Biochemist: How does a nanobody grip a mostly helical surface where greasy side chains lie among charges and amides? It has to cover the former without stranding the latter.

Structural biologist: That is the problem posed by this site on a YlbF family regulator from Clostridia. Every structure and outcome here is computed, and none has been tested at the bench.

Biochemist: The target sequence is: MRRIDELKKEIIHEILNSEEYREYRRLQSEINRTPDLKRQVDEFRMRNFELQNSENVPDMFAAMENLNKEYADMRNQDIVNRYLMTEITFCRFMRDIYKDIAEAIDIDLDFLG

The starting nanobody is: QVQLQESGGGLVQAGGSLRLSCAASGRLFSNYAMGWFRQAPGKEREFVATVTLSDGTTVYADFVKGRFTLSRDNAKNMVYLQMNSLKPEDTAVYYCGAGLFDVDGKRLKYLYYWGQGTQVTVSS

This is the structural model for those sequences.
Amino acid sequence: MRRIDELKKEIIHEILNSEEYREYRRLQSEINRTPDLKRQVDEFRMRNFELQNSENVPDMFAAMENLNKEYADMRNQDIVNRYLMTEITFCRFMRDIYKDIAEAIDIDLDFLG
Amino acid sequence: QVQLQESGGGLVQAGGSLRLSCAASGRLFSNYAMGWFRQAPGKEREFVATVTLSDGTTVYADFVKGRFTLSRDNAKNMVYLQMNSLKPEDTAVYYCGAGLFDVDGKRLKYLYYWGQGTQVTVSS
């Protein structure tokens, strides 16, 4: 087994034991216990992602306002607020690892946007 | 329901200063950030600056760092953008926003509230 294969196993272990990952999974589990809440959260996350990645939206901020109003009751629950924040925090944690690797190997990824 | 109201825009000569204010009319979660975006004619709306309400962490877009200063009055639910050394390129409608922001400052994650905007015009 190459040394890099050992290090990959070690970093995976550390990620799975990080506070960022454990808190994200804990809140995900709590939301999953309420199927209607899970459905609304998943719909909101998907529609928000699709809107932010849409081209030629005439008024992005108005579109986001309408989406947020549709889900206001769901969004204003403390557990949902905490879950969405831990999602952001964990995704940033993972992105920083990938960014550090990409910078160290000096591959230009600007074409990816 | 929270509403955001901007003020402080106007016409100013290049090199001048303006102070923008944003008032929130309600309670925001402490893990929200409040901040500023701007949209120049013919361009997409872009991030300017944010401050996280719980710890005061501030993020600035690269183009405004050093010229603009974001501050917050927690007691009044106010954020302020002090804009100095203004350039004609800073001409835009400035919008206050609040929500869960990605800390890189270039991607909207969950932007929940924003105002109608205030016009800033910098003449040469």
């Amino acid at each position: 087994m190459r040394r890099i294969d050992e290090l990959k196993k070690e970093i995976i272990h550390e990620i799975l034991n990080s506070e960022e990952y454990r808190e994200y999974r804990r809140l995900q589990s709590e939301i999953n216990r309420t199927p209607d809440l899970k459905r609304q959260v998943d719909e909101f996350r998907m529609r928000n992602f699709e809107l932010q990645n849409s081209e030629n939206v005439p008024d992005m901020f108005a579109a986001m306002e309408n989406l947020n109003k549709e889900y206001a009751d769901m969004r204003n629950q403390d557990i949902v607020n905490r879950y969405l924040m831990t999602e952001i925090t964990f995704c940033r944690f993972m992105r920083d690892i990938y960014k550090d690797i990409a910078e160290a190997i000096d591959i230009d990824l600007d074409f990816l946007g | 329901q929270v509403q955001l109201q901007e003020s402080g825009g106007g016409l100013v000569q290049a090199g001048g200063s303006l102070r923008l204010s944003c008032a929130a009319s309600g309670r925001l979660f402490s893990n929200y950030a409040m901040g500023w975006f701007r949209q120049a004619p013919g361009k997409e709306r872009e991030f300017v600056a944010t401050v996280t309400l719980s710890d005061g962490t501030t993020v600035y877009a690269d183009f405004v760092k050093g010229r603009f200063t974001l501050s917050r009055d927690n007691a009044k639910n106010m954020v302020y953008l002090q804009m100095n050394s203004l350039k004609p390129e800073d001409t835009a409608v400035y919008y206050c926003g609040a929500g869960l922001f990605d800390v890189d400052g270039k991607r909207l994650k969950y932007l929940y509230y924003w105002g109608q905007g205030t016009q800033v015009t910098v003449s040469s």

Numbering runs sequentially along each chain, with no antibody scheme. How do the two meet?

Structural biologist: The binder's CDR1 lies by the target's Asn76 and Asn81. CDR3 reaches across the target's Phe44, Leu84 and Ile88 to Arg92 and Arg95, while framework residues Phe37, Arg45 and Trp114 gather around the target's Phe61. Each variant is made from, and compared with, the best design so far, which I call the incumbent.

Biochemist: What does Y32D do in CDR1?

Structural biologist: It is predicted to be advantageous, and becomes the incumbent. The binder's Tyr32 only grazes the target's Arg75 and Asn81, whereas Asp32 hydrogen-bonds to Asn81. A short carboxylate seems to suit that amide better than a loosely placed ring. Other contacts shift too: the binder's Arg45 gains a salt bridge to the target's Asp59, and its Leu111 loses a backbone hydrogen bond to Asn68.

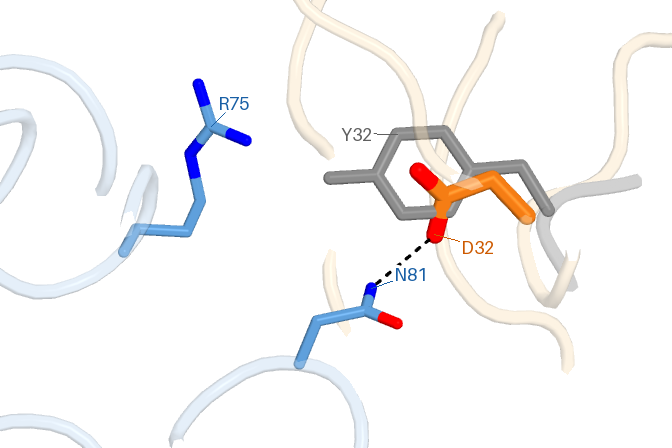
Y32D beside the target's Arg75 and Asn81, with the old side chain gray, the new one orange and target residues blue. Here and below, any dashes link polar atoms that lie close in one sampled model; the description keeps to bonds found in a majority of the models.

Biochemist: And K109L, in CDR3?

Structural biologist: That is predicted to be damaging, so Lys109 stays. Either residue makes backbone hydrogen bonds to the target's Asn48 and Gln52 and rests against Ile88, so the local contacts don't explain it. Farther off, the binder's Asp102 gains a salt bridge to Arg95, but its Arg45 loses the one to Asp59, and its Val103 leaves Ile88 and Cys91.

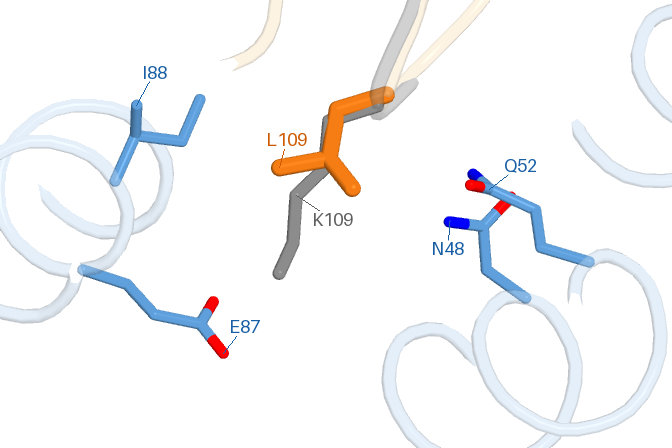
K109L with the target's Asn48, Gln52, Glu87 and Ile88.

Biochemist: What about F29Y, adding a hydroxyl in CDR1?

Structural biologist: It is predicted to be severely damaging, with no reliable binding arrangement emerging. The incumbent's Phe29 lies against the target's Asn76, Gln77, Asp78 and Asn81. Those polar neighbors look compatible with a hydroxyl, so the contacts offer no clear reason.

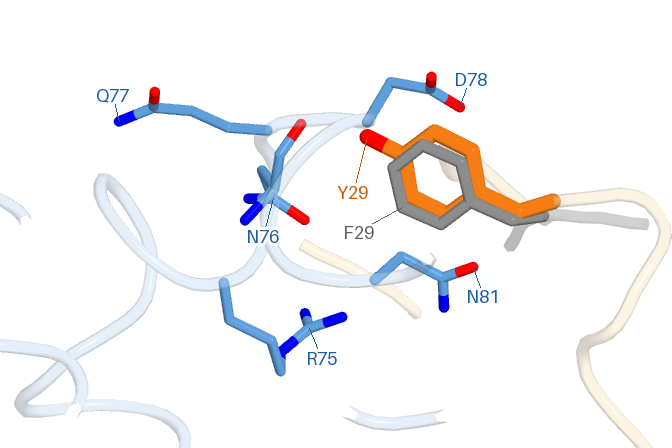
F29Y laid onto the incumbent's pose, near the target's Asn76, Gln77, Asp78 and Asn81.

Biochemist: How does Y110I fare in CDR3?

Structural biologist: This edit is predicted to be very damaging, leaving the nanobody's placement uncertain. The binder's Tyr110 nestles among the target's Phe44, Asn48, Leu84 and Ile88, and hydrogen-bonds to Glu87. Isoleucine keeps the hydrophobicity, but probably lacks the reach and flat face to fill that space, and its side chain cannot hydrogen-bond.

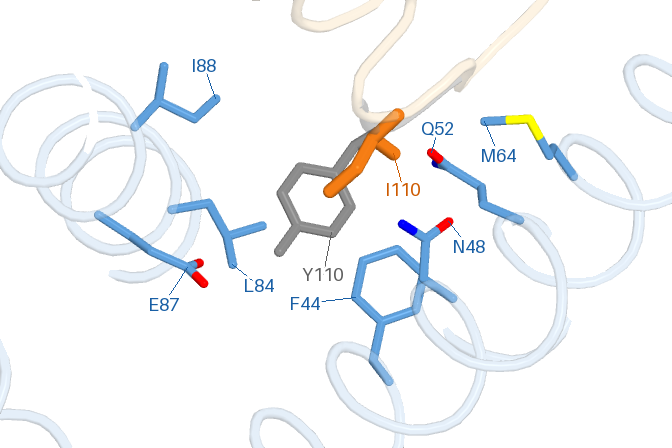
Y110I laid onto the incumbent's pose, among the target's Phe44, Asn48, Leu84, Glu87 and Ile88.

Biochemist: Suppose CDR3 takes L100S + F101Y + L108M together.

Structural biologist: The combination is predicted to be strongly damaging, and yields no trustworthy complex. In the incumbent, Leu100 covers the target's Leu84, Met85 and Ile88, Phe101 just brushes Ile88, and Leu108 leans on Phe61. A small polar serine could leave the first patch exposed, but I can't separate its effect from the others.

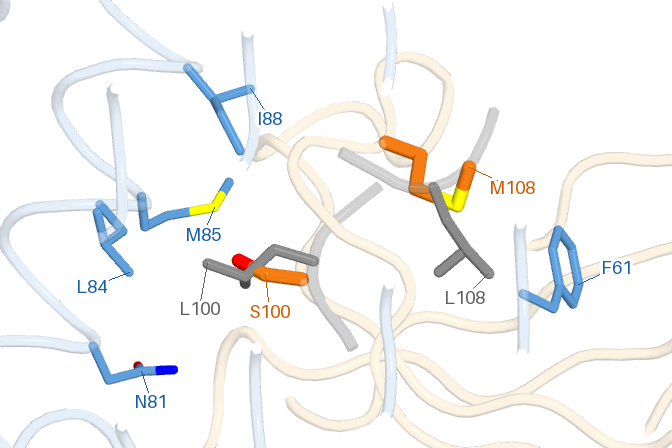
L100S + L108M laid onto the incumbent's pose, with the target's Phe61, Leu84, Met85 and Ile88.

Biochemist: Back in CDR1, what happens with F29D?

Structural biologist: It too is predicted to be severely damaging, with no dependable docking. Aspartate removes the ring that lies along the target's Asn76 to Asp78 and brings a negative charge near Asp78. Either could plausibly hurt.

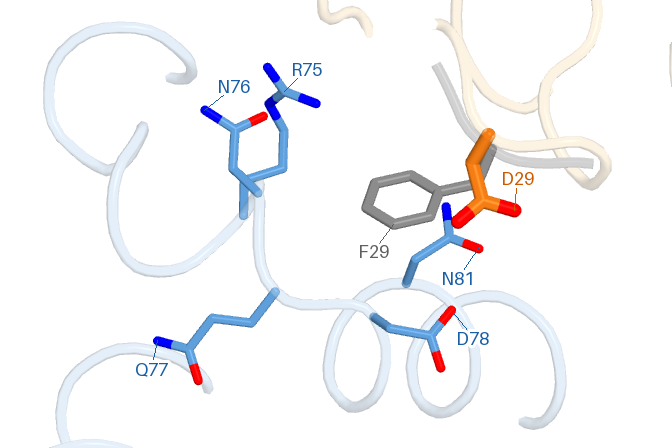
F29D laid onto the incumbent's pose, near the target's Asn76, Gln77, Asp78 and Asn81.

Biochemist: And L108F in CDR3?

Structural biologist: It is predicted to be strongly advantageous, and Phe108 joins Asp32 in the incumbent. The binder's Leu108 sits against the target's Phe61, yet the new ring only skims Gln52 and Met64, so direct packing doesn't explain the gain. Along the loop, the binder's Asp102 and Asp104 gain salt bridges to the target's Arg95, and Asp104 settles against Arg92, while Val103 gives up Ile88, Cys91 and Arg92. I infer that the ring favors a loop shape that presents acids to the arginines.

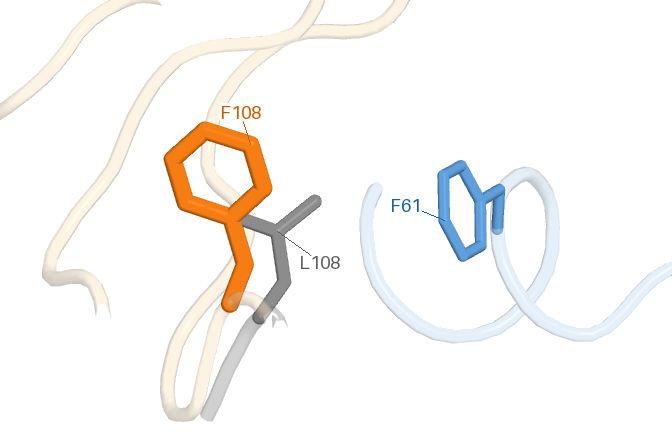
L108F with the target's Phe61.

Biochemist: What comes of F29Y + G105L + Y112N, spanning CDR1 and CDR3?

Structural biologist: Together they are predicted to be advantageous, and all are carried forward. The binder's Tyr29 hydrogen-bonds to the backbone of the target's Asn76, keeping Asp78 and Asn81 against its ring. Leu105 lies against Arg95, where glycine has no lasting contact. Asn112 keeps tyrosine's contacts with Asn68, gives up a hydrogen bond to Asn81, and hydrogen-bonds to Arg75 instead of resting on it. An unfavorable approach between the binder's Asp104 and the target's Asp96 also disappears.

No single edit can take the credit. Since F29Y alone is very damaging in the earlier background, its effect seems to depend on the rest of the binder.

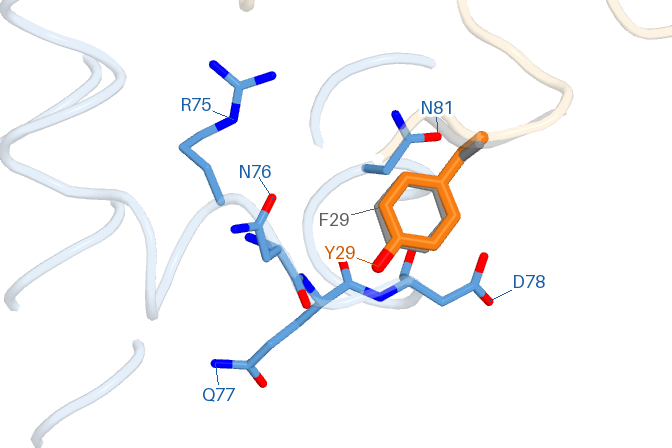
F29Y with the target's Arg75, Asn76, Gln77, Asp78 and Asn81.

Biochemist: What about L105G + K109A + N112Y, all in CDR3?

Structural biologist: That variant is predicted to be heavily damaging. The binder's Gly105 loses the target's Arg95, and Tyr112 leans on Arg75 without the hydrogen bond. Ala109 keeps lysine's contacts with Asn48, Gln52 and Ile88. Meanwhile the binder's Asp102 comes away from Arg92, and Asp104 loses its salt bridge there. A looser hold on the arginines may be responsible, though the reversions and the alanine can't be judged separately.

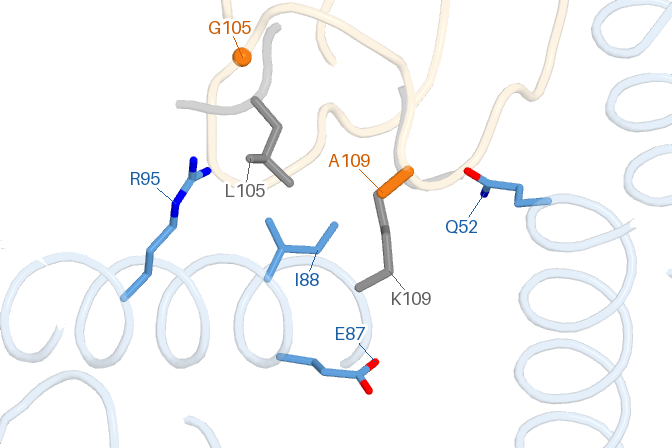
K109A + L105G with the target's Gln52, Glu87, Ile88 and Arg95.

Biochemist: And N31W + D102W + Y113N?

Structural biologist: These are predicted to be severely damaging, with no credible bound structure. The incumbent's Asn31 hydrogen-bonds to the target's Asn81 and touches Met85. Its Asp102 sits against Ile88 and Arg92 and pairs with Arg95, while Tyr113 scarcely reaches Glu65 and Asn76. Bulky tryptophans in place of small polar partners are plausible culprits, but nothing here isolates them.

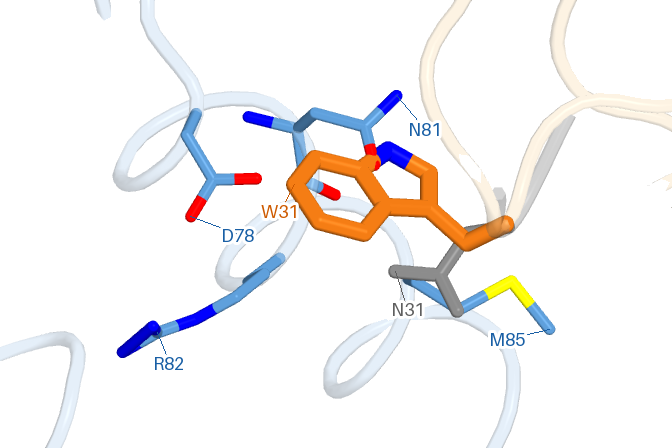
N31W laid onto the incumbent's pose, near the target's Asp78, Asn81, Arg82 and Met85.

Biochemist: What does D102T do by itself?

Structural biologist: Even alone it is predicted to be very damaging, and the binding mode becomes uncertain. Threonine is similar in size to aspartate, but is branched and neutral, so it cannot keep the salt bridge to the target's Arg95. That suggests the charge matters at this CDR3 position.

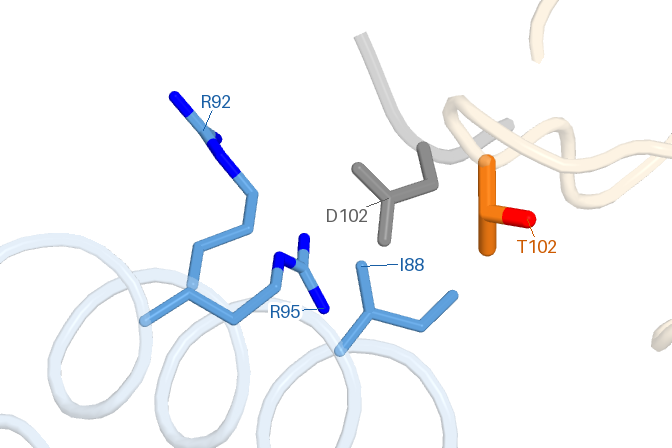
D102T laid onto the incumbent's pose, with the target's Ile88, Arg92 and Arg95.

Biochemist: How about N31S + L100P + D102E?

Structural biologist: The set is predicted to be strongly damaging, again without a convincing complex. Serine may fall short of the target's Asn81, which Asn31 reaches. Proline replaces the binder's leucine on Leu84 and Met85 and constrains the backbone. Glutamate keeps the charge facing Arg95 but lengthens its tether. Any of these could contribute, so this doesn't show that glutamate alone is unsuitable.

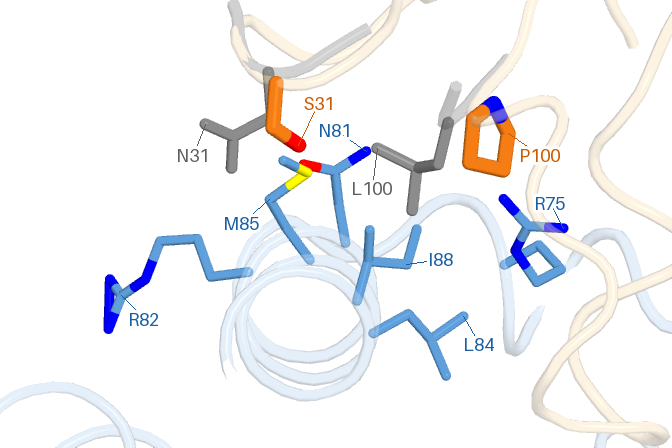
N31S + L100P laid onto the incumbent's pose, with the target's Asn81, Leu84, Met85 and Ile88.

Biochemist: What happens with Y29W in CDR1?

Structural biologist: It is predicted to be tolerated, essentially neutral, and the incumbent keeps Tyr29. Tryptophan spreads over the target's Asn76, Gln77, Asp78 and Asn81, exchanging the hydrogen bond to the Asn76 backbone for one to Asp78. In this background, either ring with its hydrogen-bond donor seems to serve.

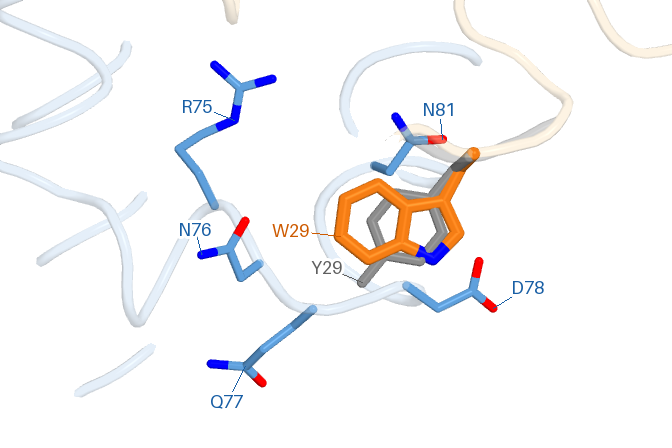
Y29W with the target's Asn76, Gln77, Asp78 and Asn81.

Biochemist: And Y110E in CDR3?

Structural biologist: Glutamate there is predicted to be severely damaging, with no reliable placement. The binder's Tyr110 now touches the target's Arg45 as well as Phe44, Asn48, Leu84 and Ile88. Despite that arginine, an acid probably suffers from sitting among hydrophobic residues and facing Glu87, tyrosine's hydrogen-bond partner.

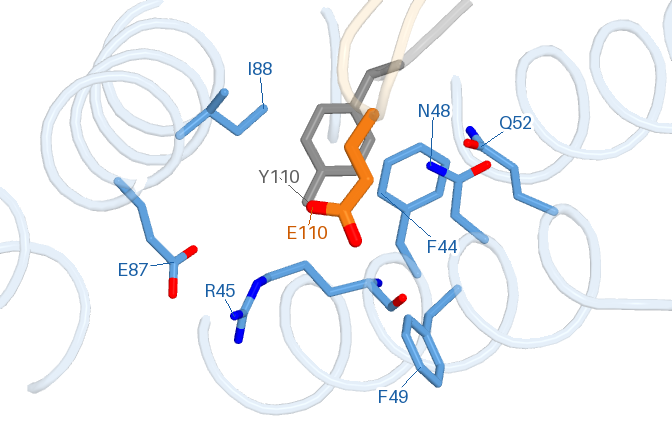
Y110E laid onto the incumbent's pose, among the target's Phe44, Arg45, Asn48, Glu87 and Ile88.

Biochemist: What about its neighbor, with L111D?

Structural biologist: That is predicted to be highly damaging. The binder's Leu111 covers the target's Phe61 and Met64, while aspartate abandons both and only brushes Asn68. The binder also loses its Arg45 salt bridge to Asp59, its Asn112 packing against Asn68, and its Trp114 backbone hydrogen bond to Glu65. A charge on this greasy patch appears to loosen the surrounding interface.

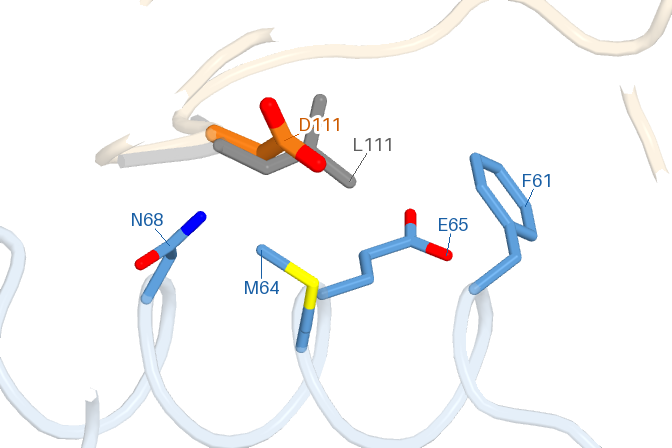
L111D with the target's Phe61, Met64, Glu65 and Asn68.

Biochemist: And Y110W?

Structural biologist: It is predicted to be strongly damaging as well. Tryptophan keeps tyrosine's packing partners and adds hydrogen bonds, from its backbone to the target's Arg75 and to the backbone of Leu84. But the bond to Glu87 goes, as do the binder's Arg45 salt bridge to Asp59 and its Asn112 packing against Asn68. Isoleucine, glutamate and tryptophan all fare badly, so I infer that the site favors tyrosine's particular shape and its hydroxyl directed at Glu87.

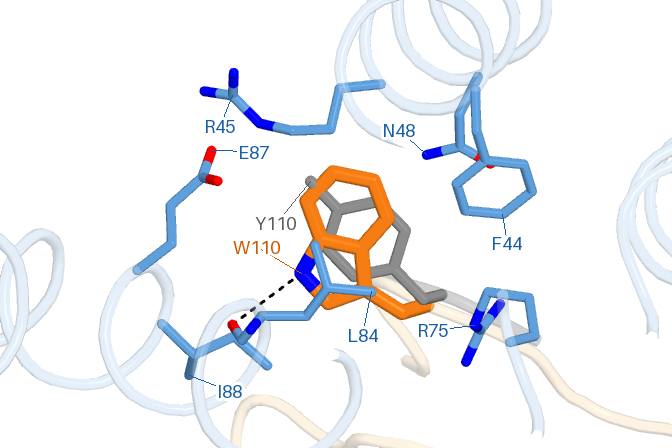
Y110W among the target's Phe44, Arg45, Asn48, Arg75, Leu84, Glu87 and Ile88.

Biochemist: Which design comes out best overall?

Structural biologist: The one carrying F29Y + Y32D + G105L + L108F + Y112N. It is predicted to be far better than the start, with a confidently modelled interface.

Its sequence is: QVQLQESGGGLVQAGGSLRLSCAASGRLYSNDAMGWFRQAPGKEREFVATVTLSDGTTVYADFVKGRFTLSRDNAKNMVYLQMNSLKPEDTAVYYCGAGLFDVDLKRFKYLNYWGQGTQVTVSS

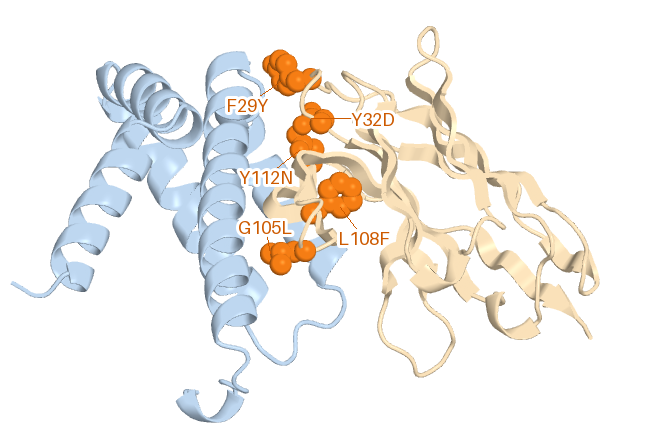
The whole final complex, with the target pale blue, the binder pale orange and side chains that differ from the start as orange spheres.

Biochemist: So what does this target want from a binder?

Structural biologist: The predictions favor a hydrophobic center with well-placed polar partners around it. The binder's Tyr110 fills the space by the target's Phe44, Leu84 and Ile88 while bonding to Glu87. Leu111, with framework Phe37 and Trp114, covers the Phe61 patch, and Leu100 covers Leu84 and Met85. The binder's Asp102 and Asp104 meet the target's Arg92 and Arg95, apparently helped indirectly by Phe108.

In CDR1, they favor an aromatic ring at 29, with the choice depending on context, and small polar residues at 31 and 32 facing the target's Asn81. The binder's Leu105 and Asn112 are supported only as part of a combination. The predictions argue against acids at binder positions 29, 110 and 111, against removing the charge at 102, and against replacing Tyr110 or Lys109 merely because a substitute looks able to keep the same contacts.